The target was FrzE, a gliding motility regulatory protein from Myxococcus xanthus; the sequence used may represent a single domain. The site was a patch of helices and loops, with a little strand, where hydrophobic side chains lay among polar and charged ones. The binder was a nanobody. All structures and binding outcomes here were computed, and none came from an experiment.

Target sequence: DISNEVREQLDRVESDLHMLRDDAFRFVRRNDDGINTLHGNLAKMADHVAEARLVPLSTVFDAFPRAVREMSRTQGKEVDLVIENADIGVDRSMLGDVRDALVHLLRNSVDHGVESPDTRQQLGKPLNGRIRIRVRVDGDMLHIEVEDDGRGIDPERLRQAAISKRLINAVQAAALSEREAIELIFRPGFSTRDQVSELSGRGVGMDVVKRKVETLGGSVGVSSRIGRGSTITLRLPQSL

Starting nanobody: QVQLVESGGGMVQPGGSLRLSCAASGFTFRDYYMSWVRRAPGKGPEWVSEINSEGSATMYADSVKGRFTISRDNAKNTLYLQMNSLKPEDTALYYCAAEPDMWSWLEWEYWGQGTQVTVSS

Structure prediction before any mutation:
């Protein structure tokens, strides 16, 4: 009768509502799964694009042995260059700046770091000086170390030079640690360009190196020990 | 007090020789690149020669190559310029100049007063 028909229709409506609820939950879950899959695929595509832009550092490092040989000849020094892990890649857009920064480091190491063969003999060092370029990747960061086995960087000479250039006063200089004093080589205003220096072919200011690296989103570090040599470390994002 | 004192200039006939000296005091001489720079009458400065801090390498302007020899004695804090086969064009006031052998330094820091060299017949 009418009471049973109404009850059957209500049971059917309830069943339909359960099905719609279940379909809605499946739709929401599949939509979430699709969004997560798309996000994952976009991340993979971004990684592939970044990797495709990488160019081996050897494309710029291959010219360095000849450059160091010529710098050494000009300064009456004997210097061996060792390059490690040059197959590691960097974003193509950074190659020119990386090359330029490293050339400046190599010139400073030859000109001011490595001693003449006669002096090295007196110090009990191998007659040929050594410059080593080491590349490694740590996470997203590229580390390039340029190490020489020369005389090192004297923090007291740097304190005195900075006072002479009026970059700091004597009180400020005395307050610097040895590490902070060595970092004066990167200080803006420490280097000046001289036309005669261009004729002699000697190095350029290290503040230029630091600025180039920082423009790329990186940083520069130095460590040095008198009589043992110096290490400059460039830290750069491997890709943009 | 830093001083660079040149000596050994004078008058000489063409083809003659002179030896210039530059006595340094007041700084650590062996830590400096040393140069000779000359200024002829009515002209700007002209770089002549350079010797690195250890004396292991020398450089010369083309105009003096083969005729001039730069040297240094780090034990005596003295820079030298042996000038042979002198020409009238070599007539100038000759200065010694010092530049630190230091990372990131790119300028001459100290200058002498000069010694006159005159080459005339």
């Amino acid at each position: 009768d009418i009471s049973n028909e109404v009850r059957e229709q209500l049971d059917r409506v309830e069943s339909d509502l359960h099905m719609l609820r279940d379909d809605a939950f499946r739709f929401v879950r599949r939509n979430d799964d699709g969004i997560n899959t798309l996000h994952g695929n976009l991340a993979k595509m971004a990684d592939h694009v970044a990797e495709a832009r990488l160019v081996p550092l050897s494309t710029v490092f291959d010219a360095f042995p000849r450059a160091v040989r010529e710098m050494s000849r000009t300064q009456g020094k004997e210097v061996d260059l060792v390059i490690e892990n040059a197959d590691i890649g960097v974003d193509r857009s950074m190659l020119g700046d990386v090359r330029d920064a490293l050339v400046h480091l190599l010139r400073n190491s030859v000109d001011h770091g490595v001693e003449s063969p006669d002096t090295r003999q007196q110090l009990g060092k191998p007659l040929n000086g050594r410059i080593r370029i080491r590349v490694r990747v740590d996470g997203d960061m590229l580390h390039i170390e340029v190490e020489d086995d020369g005389r090192g960087i004297d923090p007291e000479r740097l304190r005195q030079a900075a006072i002479s250039k009026r970059l700091i006063n004597a009180v400020q200089a005395a307050a610097l640690s040895e590490r902070e004093a060595i970092e004066l080589i990167f200080r803006p205003g420490f280097s000046t360009r001289d036309q005669v220096s261009e004729l002699s072919g000697r190095g350029v200011g290290m503040d230029v190196v630091k600025r180039k690296v920082e423009t790329l989103g990186g940083s520069v570090g130095v460590s040095s020990r008198i009589g043992r040599g110096s290490t400059i470390t460039l830290r750069l994002p491997q890709s943009l | 007090q830093v001083q660079l004192v040149e000596s050994g200039g004078g008058m000489v006939q063409p083809g003659g020789s002179l030896r210039l000296s530059c006595a340094a005091s007041g700084f650590t001489f062996r830590d400096y690149y040393m140069s000779w720079v000359r200024r002829a009458p009515g002209k700007g400065p002209e770089w002549v020669s350079e010797i690195n801090s250890e004396g292991s390498a020398t450089m010369y302007a083309d105009s003096v190559k083969g005729r001039f020899t730069i040297s240094r004695d780090n034990a005596k804090n003295t820079l030298y310029l042996q000038m042979n086969s002198l020409k009238p064009e070599d007539t100038a006031l000759y200065y010694c100049a010092a530049e630190p052998d230091m990372w990131s330094w790119l300028e001459w820091e100290y200058w002498g007063q000069g010694t006159q060299v005159t080459v005339s017949s």

Residues are numbered sequentially along each chain, not by an antibody scheme. In the starting model, CDR3 supplied much of the interface, reaching target residues around H112, R157, F190 and M206. CDR1 and CDR2 both met target Q75, and CDR1 also reached target R157.

The first trial, M59->L in CDR2, had no appreciable effect on predicted binding. The methionine had packed against target T74, whereas the leucine only grazed it. Elsewhere, binder N52 gained a hydrogen bond to target Q75, while binder Y33 lost its packing on that residue. Exchanging one aliphatic side chain for another apparently produced small changes that cancelled, and the starting design remained the current lead.

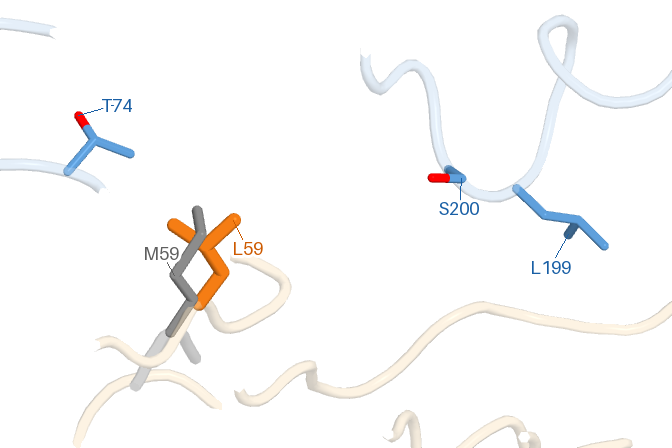
M59->L is shown with the old side chain in gray, the new one in orange, and target T74, L199 and S200 in blue. Here and below, any dashes link polar atoms that lie close in one sampled model; the description keeps to bonds found in a majority of the models.

My reading of the prediction for W105->H, in CDR3, was that it left binding about unchanged. The tryptophan had rested against target A161, K165 and F190. The histidine was modelled among different neighbours, hydrogen bonding to target D111, H112 and the backbone of G203. Meanwhile, binder E54 lost its salt bridge to target R151. The new polar contacts may have roughly paid for what was given up, and the substitution was not kept.

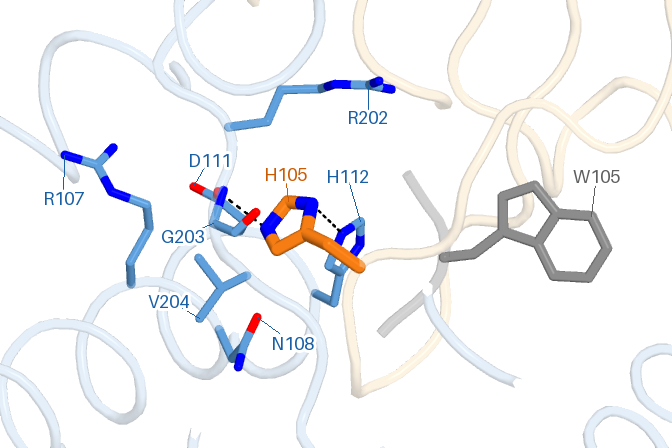
W105->H is shown with target residues including N108, D111, H112 and G203.

D101->W, also in CDR3, seemed to hurt predicted binding severely. The aspartate had formed a salt bridge with target R151 and a hydrogen bond with H112, while its backbone bonded to target R157. With tryptophan there, the nanobody could not be placed reliably, so there were no new contacts to interpret. I would infer that a bulky, neutral ring was a poor replacement for a small carboxylate in these basic surroundings. The aspartate stayed.

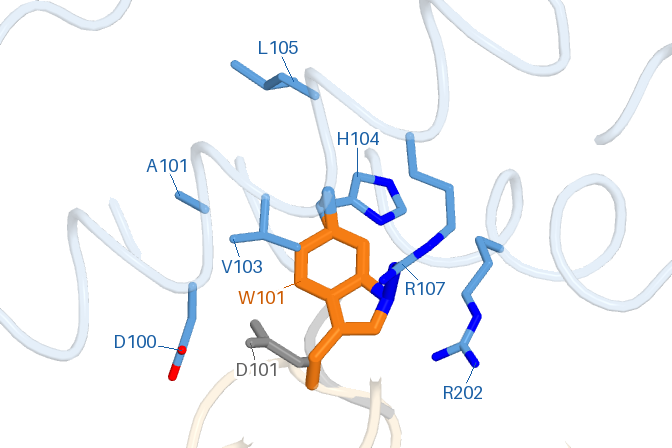
D101->W is shown with the old binder laid onto the new pose, near target H104, L105, R107 and R202.

Next to the current lead, the W105->Y variant was predicted to bind better. Tyrosine packed against the same target residues as tryptophan had, A161, K165 and F190. Elsewhere, binder E109 gained a hydrogen bond to target S164, and binder S56 came to rest on target G76. The contacts at position 105 did not themselves explain the gain. Perhaps the phenol fitted this patch more comfortably than the indole, while being hydrophobic enough to stay where histidine had not. This variant became the current lead.

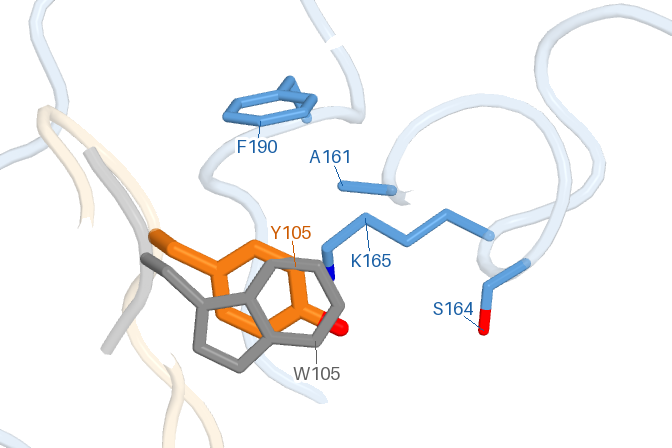
W105->Y is shown with target A161, S164, K165 and F190.

Given S104->N in CDR3, the nanobody was expected to bind worse. The serine had been tucked against target I185, F190 and M206, with its hydroxyl bonded to target S191. Asparagine preserved most of that arrangement and also touched target G205, but lost the side-chain bond to S191. Its binder neighbours suffered too, as W103 came away from target M206 and L106 from target R193. That suggested the larger amide crowded a tight spot, and it was not carried forward.

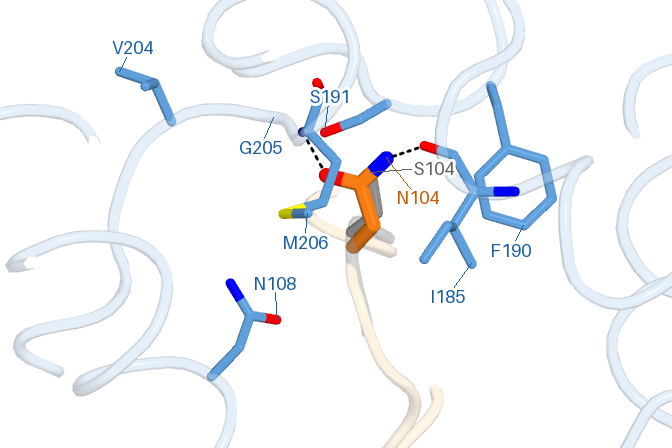
S104->N is shown with target residues including I185, F190, S191 and M206.

W103->R, one residue back along CDR3, came out roughly neutral in the prediction. The tryptophan had sat in a pocket lined by target I153, I185, M206 and I232, along with the polar N108, S109 and H112. Arginine still packed on I153, but hydrogen bonded to N108 and S109 and formed a salt bridge with target D148. The nanobody's pose shifted as well. The pocket's polar side apparently compensated for lost hydrophobic contact, but with no net advantage the current lead kept its tryptophan.

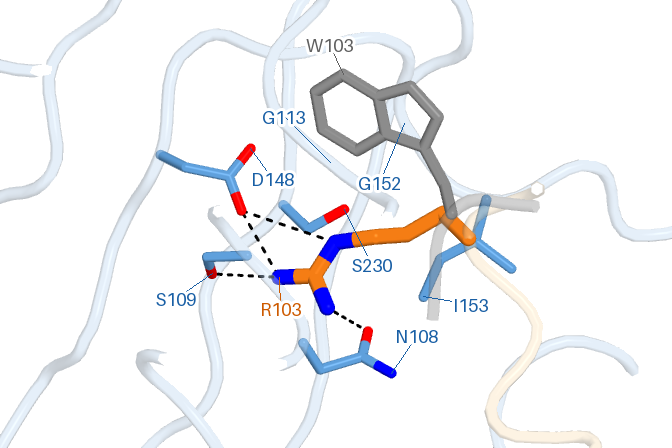
W103->R is shown with the old binder laid onto the new pose, near target N108, S109, D148 and I153.

I took the prediction for E99->W, near the start of CDR3, to mean much weaker binding. In the current lead, the glutamate only brushed target R202, although the pair had formed a salt bridge in the starting model. The tryptophan variant gave no trustworthy pose. So light a contact could not account for so large a loss; the ring may have disturbed the loop's shape, or the negative charge may have mattered near the target's arginines. The glutamate was retained.

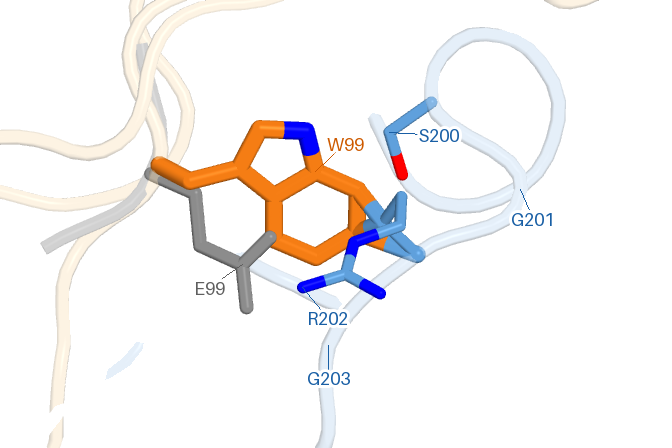
E99->W is shown with the old binder laid onto the new pose, beside target S200, G201, R202 and G203.

L106->T in CDR3 appeared to weaken modelled binding. Leucine had lain against target R193, G203 and V204, while threonine made only glancing contacts, including with target F190, S191 and T192. Despite some gains elsewhere, binder D101 lost its salt bridge to target R151, and binder Y33 its packing on target H112. The shorter, more polar side chain probably could not fill the space against the target's loops, and leucine stayed.

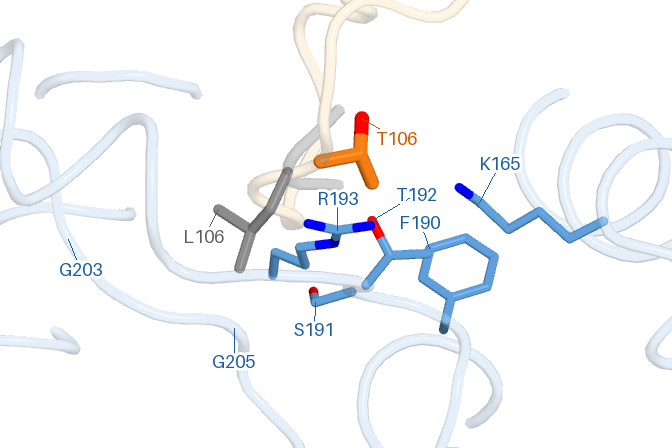
L106->T is shown with target residues including F190, T192, R193 and G203.

Compared with the current lead, the S104->G variant was computed to bind better. Glycine kept the backbone hydrogen bond to target N108 but gave up the serine's contacts with target I185, F190, S191 and M206. Elsewhere, binder Y32 gained a hydrogen bond to target R157 as binder D31 lost contacts there, and binder E99 packed against target R193. The local losses hardly explained an improvement. Taken with the asparagine result, they suggested that room or backbone freedom mattered more here than side-chain bonds. S104->G joined W105->Y in the current lead.

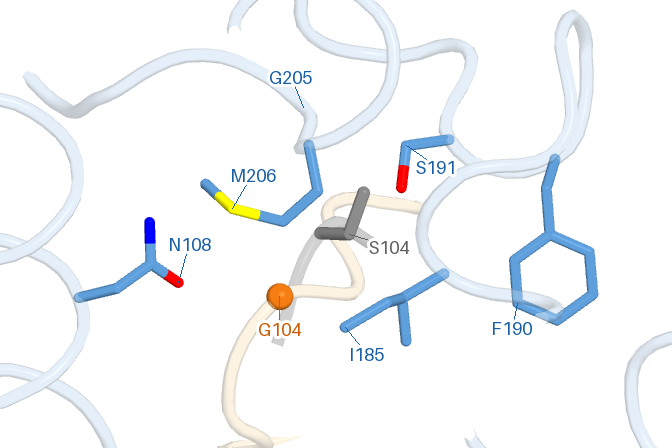
S104->G is shown with target residues including N108, I185, S191 and M206.

With D101->S, predicted binding was probably worse, though the call was uncertain. Serine kept the hydrogen bond to target H112 and still reached target R151, but through a neutral hydrogen bond in place of the salt bridge. Next door, binder M102 lost its packing on target L158. A small polar residue seemed to preserve part of the aspartate's role, which would fit a milder penalty than tryptophan's. The current lead was unchanged.

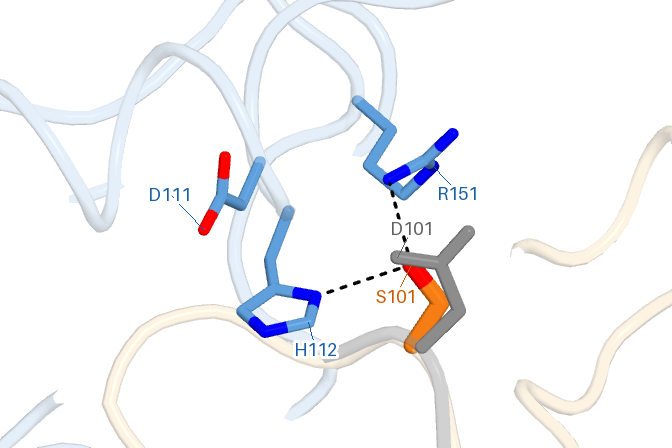
D101->S is shown with target D111, H112 and R151.

M59->Y was favorable for predicted binding. In the current lead, the methionine lay against target R202. Tyrosine instead packed on target T74 and hydrogen bonded to Q75, while binder A57 gained packing on T74 and binder N52 a bond to Q75. A ring tipped with a hydroxyl could offer both surface and a polar partner, which leucine could not, and this plausibly settled CDR2 against the target helix. The substitution was carried forward with S104->G/W105->Y.

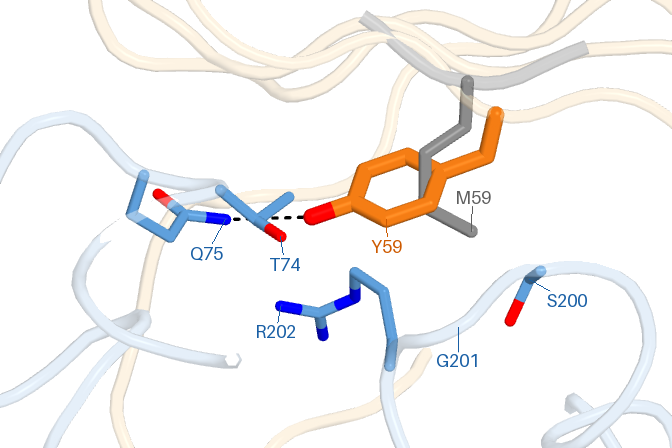
M59->Y is shown with target residues including T74, Q75 and R202.

As I read the model, M102->T in CDR3 left binding much as it was. Methionine had packed against target R157 and L158, which threonine merely skimmed. Binder G104 gained a main-chain hydrogen bond with target M206, and binder W103 traded packing on target L105 for S109. Either the methionine contributed little or these adjustments made up for it. The current lead kept M102.

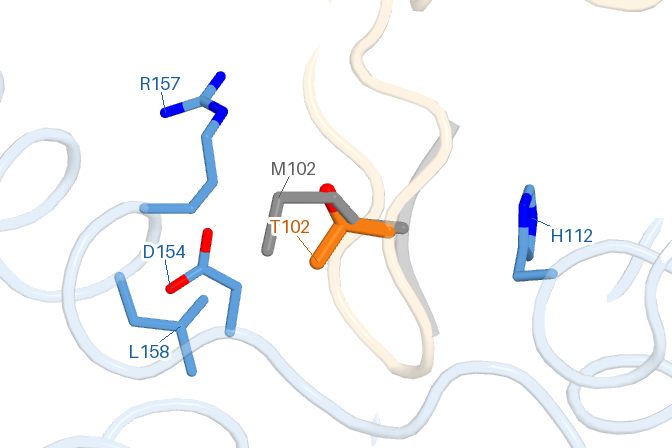
M102->T is shown with target H112, D154, R157 and L158.

M102->E, at the same position, seemed to harm predicted binding. Glutamate hydrogen bonded to the backbone of target D154, but lost the packing on R157 and L158 and made no salt bridge with that arginine. Since threonine had surrendered most of the same packing without penalty, I suspected the charge: a carboxylate is costly to desolvate, and this one sat near a target aspartate. It was not kept.

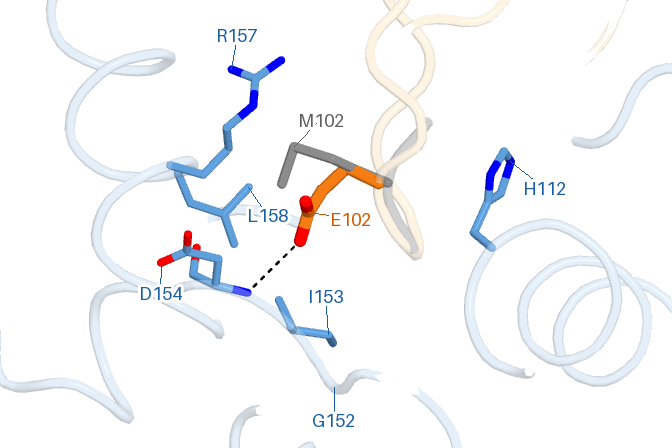
M102->E is shown with target residues including I153, D154, R157 and L158.

Set beside the current lead, the Y33->N variant in CDR1 was predicted to bind worse. Tyrosine had spanned separate target helices, hydrogen bonding to Q75 and packing on H112. Asparagine made only faint contact with H112, and binder A57 lost its packing on target T74. The short amide presumably lacked the ring's reach, and new contacts from framework W47 to target Q195, V196 and S197 evidently did not compensate. The tyrosine stayed.

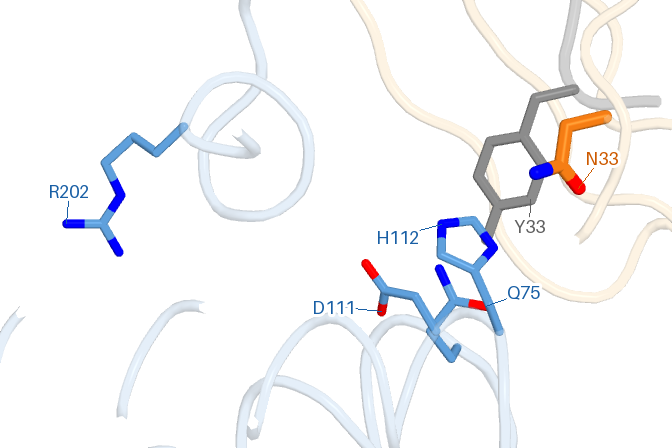
Y33->N is shown with target Q75, D111, H112 and R202.

The best design overall carried M59->Y/S104->G/W105->Y. It was predicted to bind far better than the starting nanobody, and its interface was modelled with confidence.

Final nanobody: QVQLVESGGGMVQPGGSLRLSCAASGFTFRDYYMSWVRRAPGKGPEWVSEINSEGSATYYADSVKGRFTISRDNAKNTLYLQMNSLKPEDTALYYCAAEPDMWGYLEWEYWGQGTQVTVSS

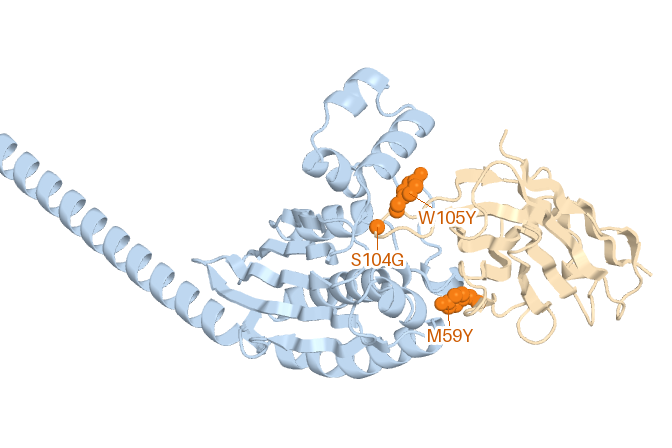
The whole final complex is shown with the target in pale blue, the binder in pale orange, and side chains that differ from the start as orange spheres.

For this target, the predictions favored a CDR3 that combined hydrophobic packing with acidic residues facing basic ones. On the binder, that meant aspartate at 101 for target R151 and H112, glutamate at 99 for target R193, and leucine at 106 against target R193 and V204. Glycine did best of the residues tried at 104, as did tyrosine at 105, against target A161 and F190. Outside CDR3, the models favored tyrosines at 33 and 59, each pairing ring packing with a hydrogen bond to target Q75.

There was some latitude at binder position 103, where arginine roughly matched the pocket-filling tryptophan in a shifted pose, and at 102, where threonine could stand in for methionine. The predictions argued most strongly against tryptophan at 99 or 101. They also disfavored asparagine at 33 or 104, glutamate at 102, threonine at 106 and, less certainly, serine at 101.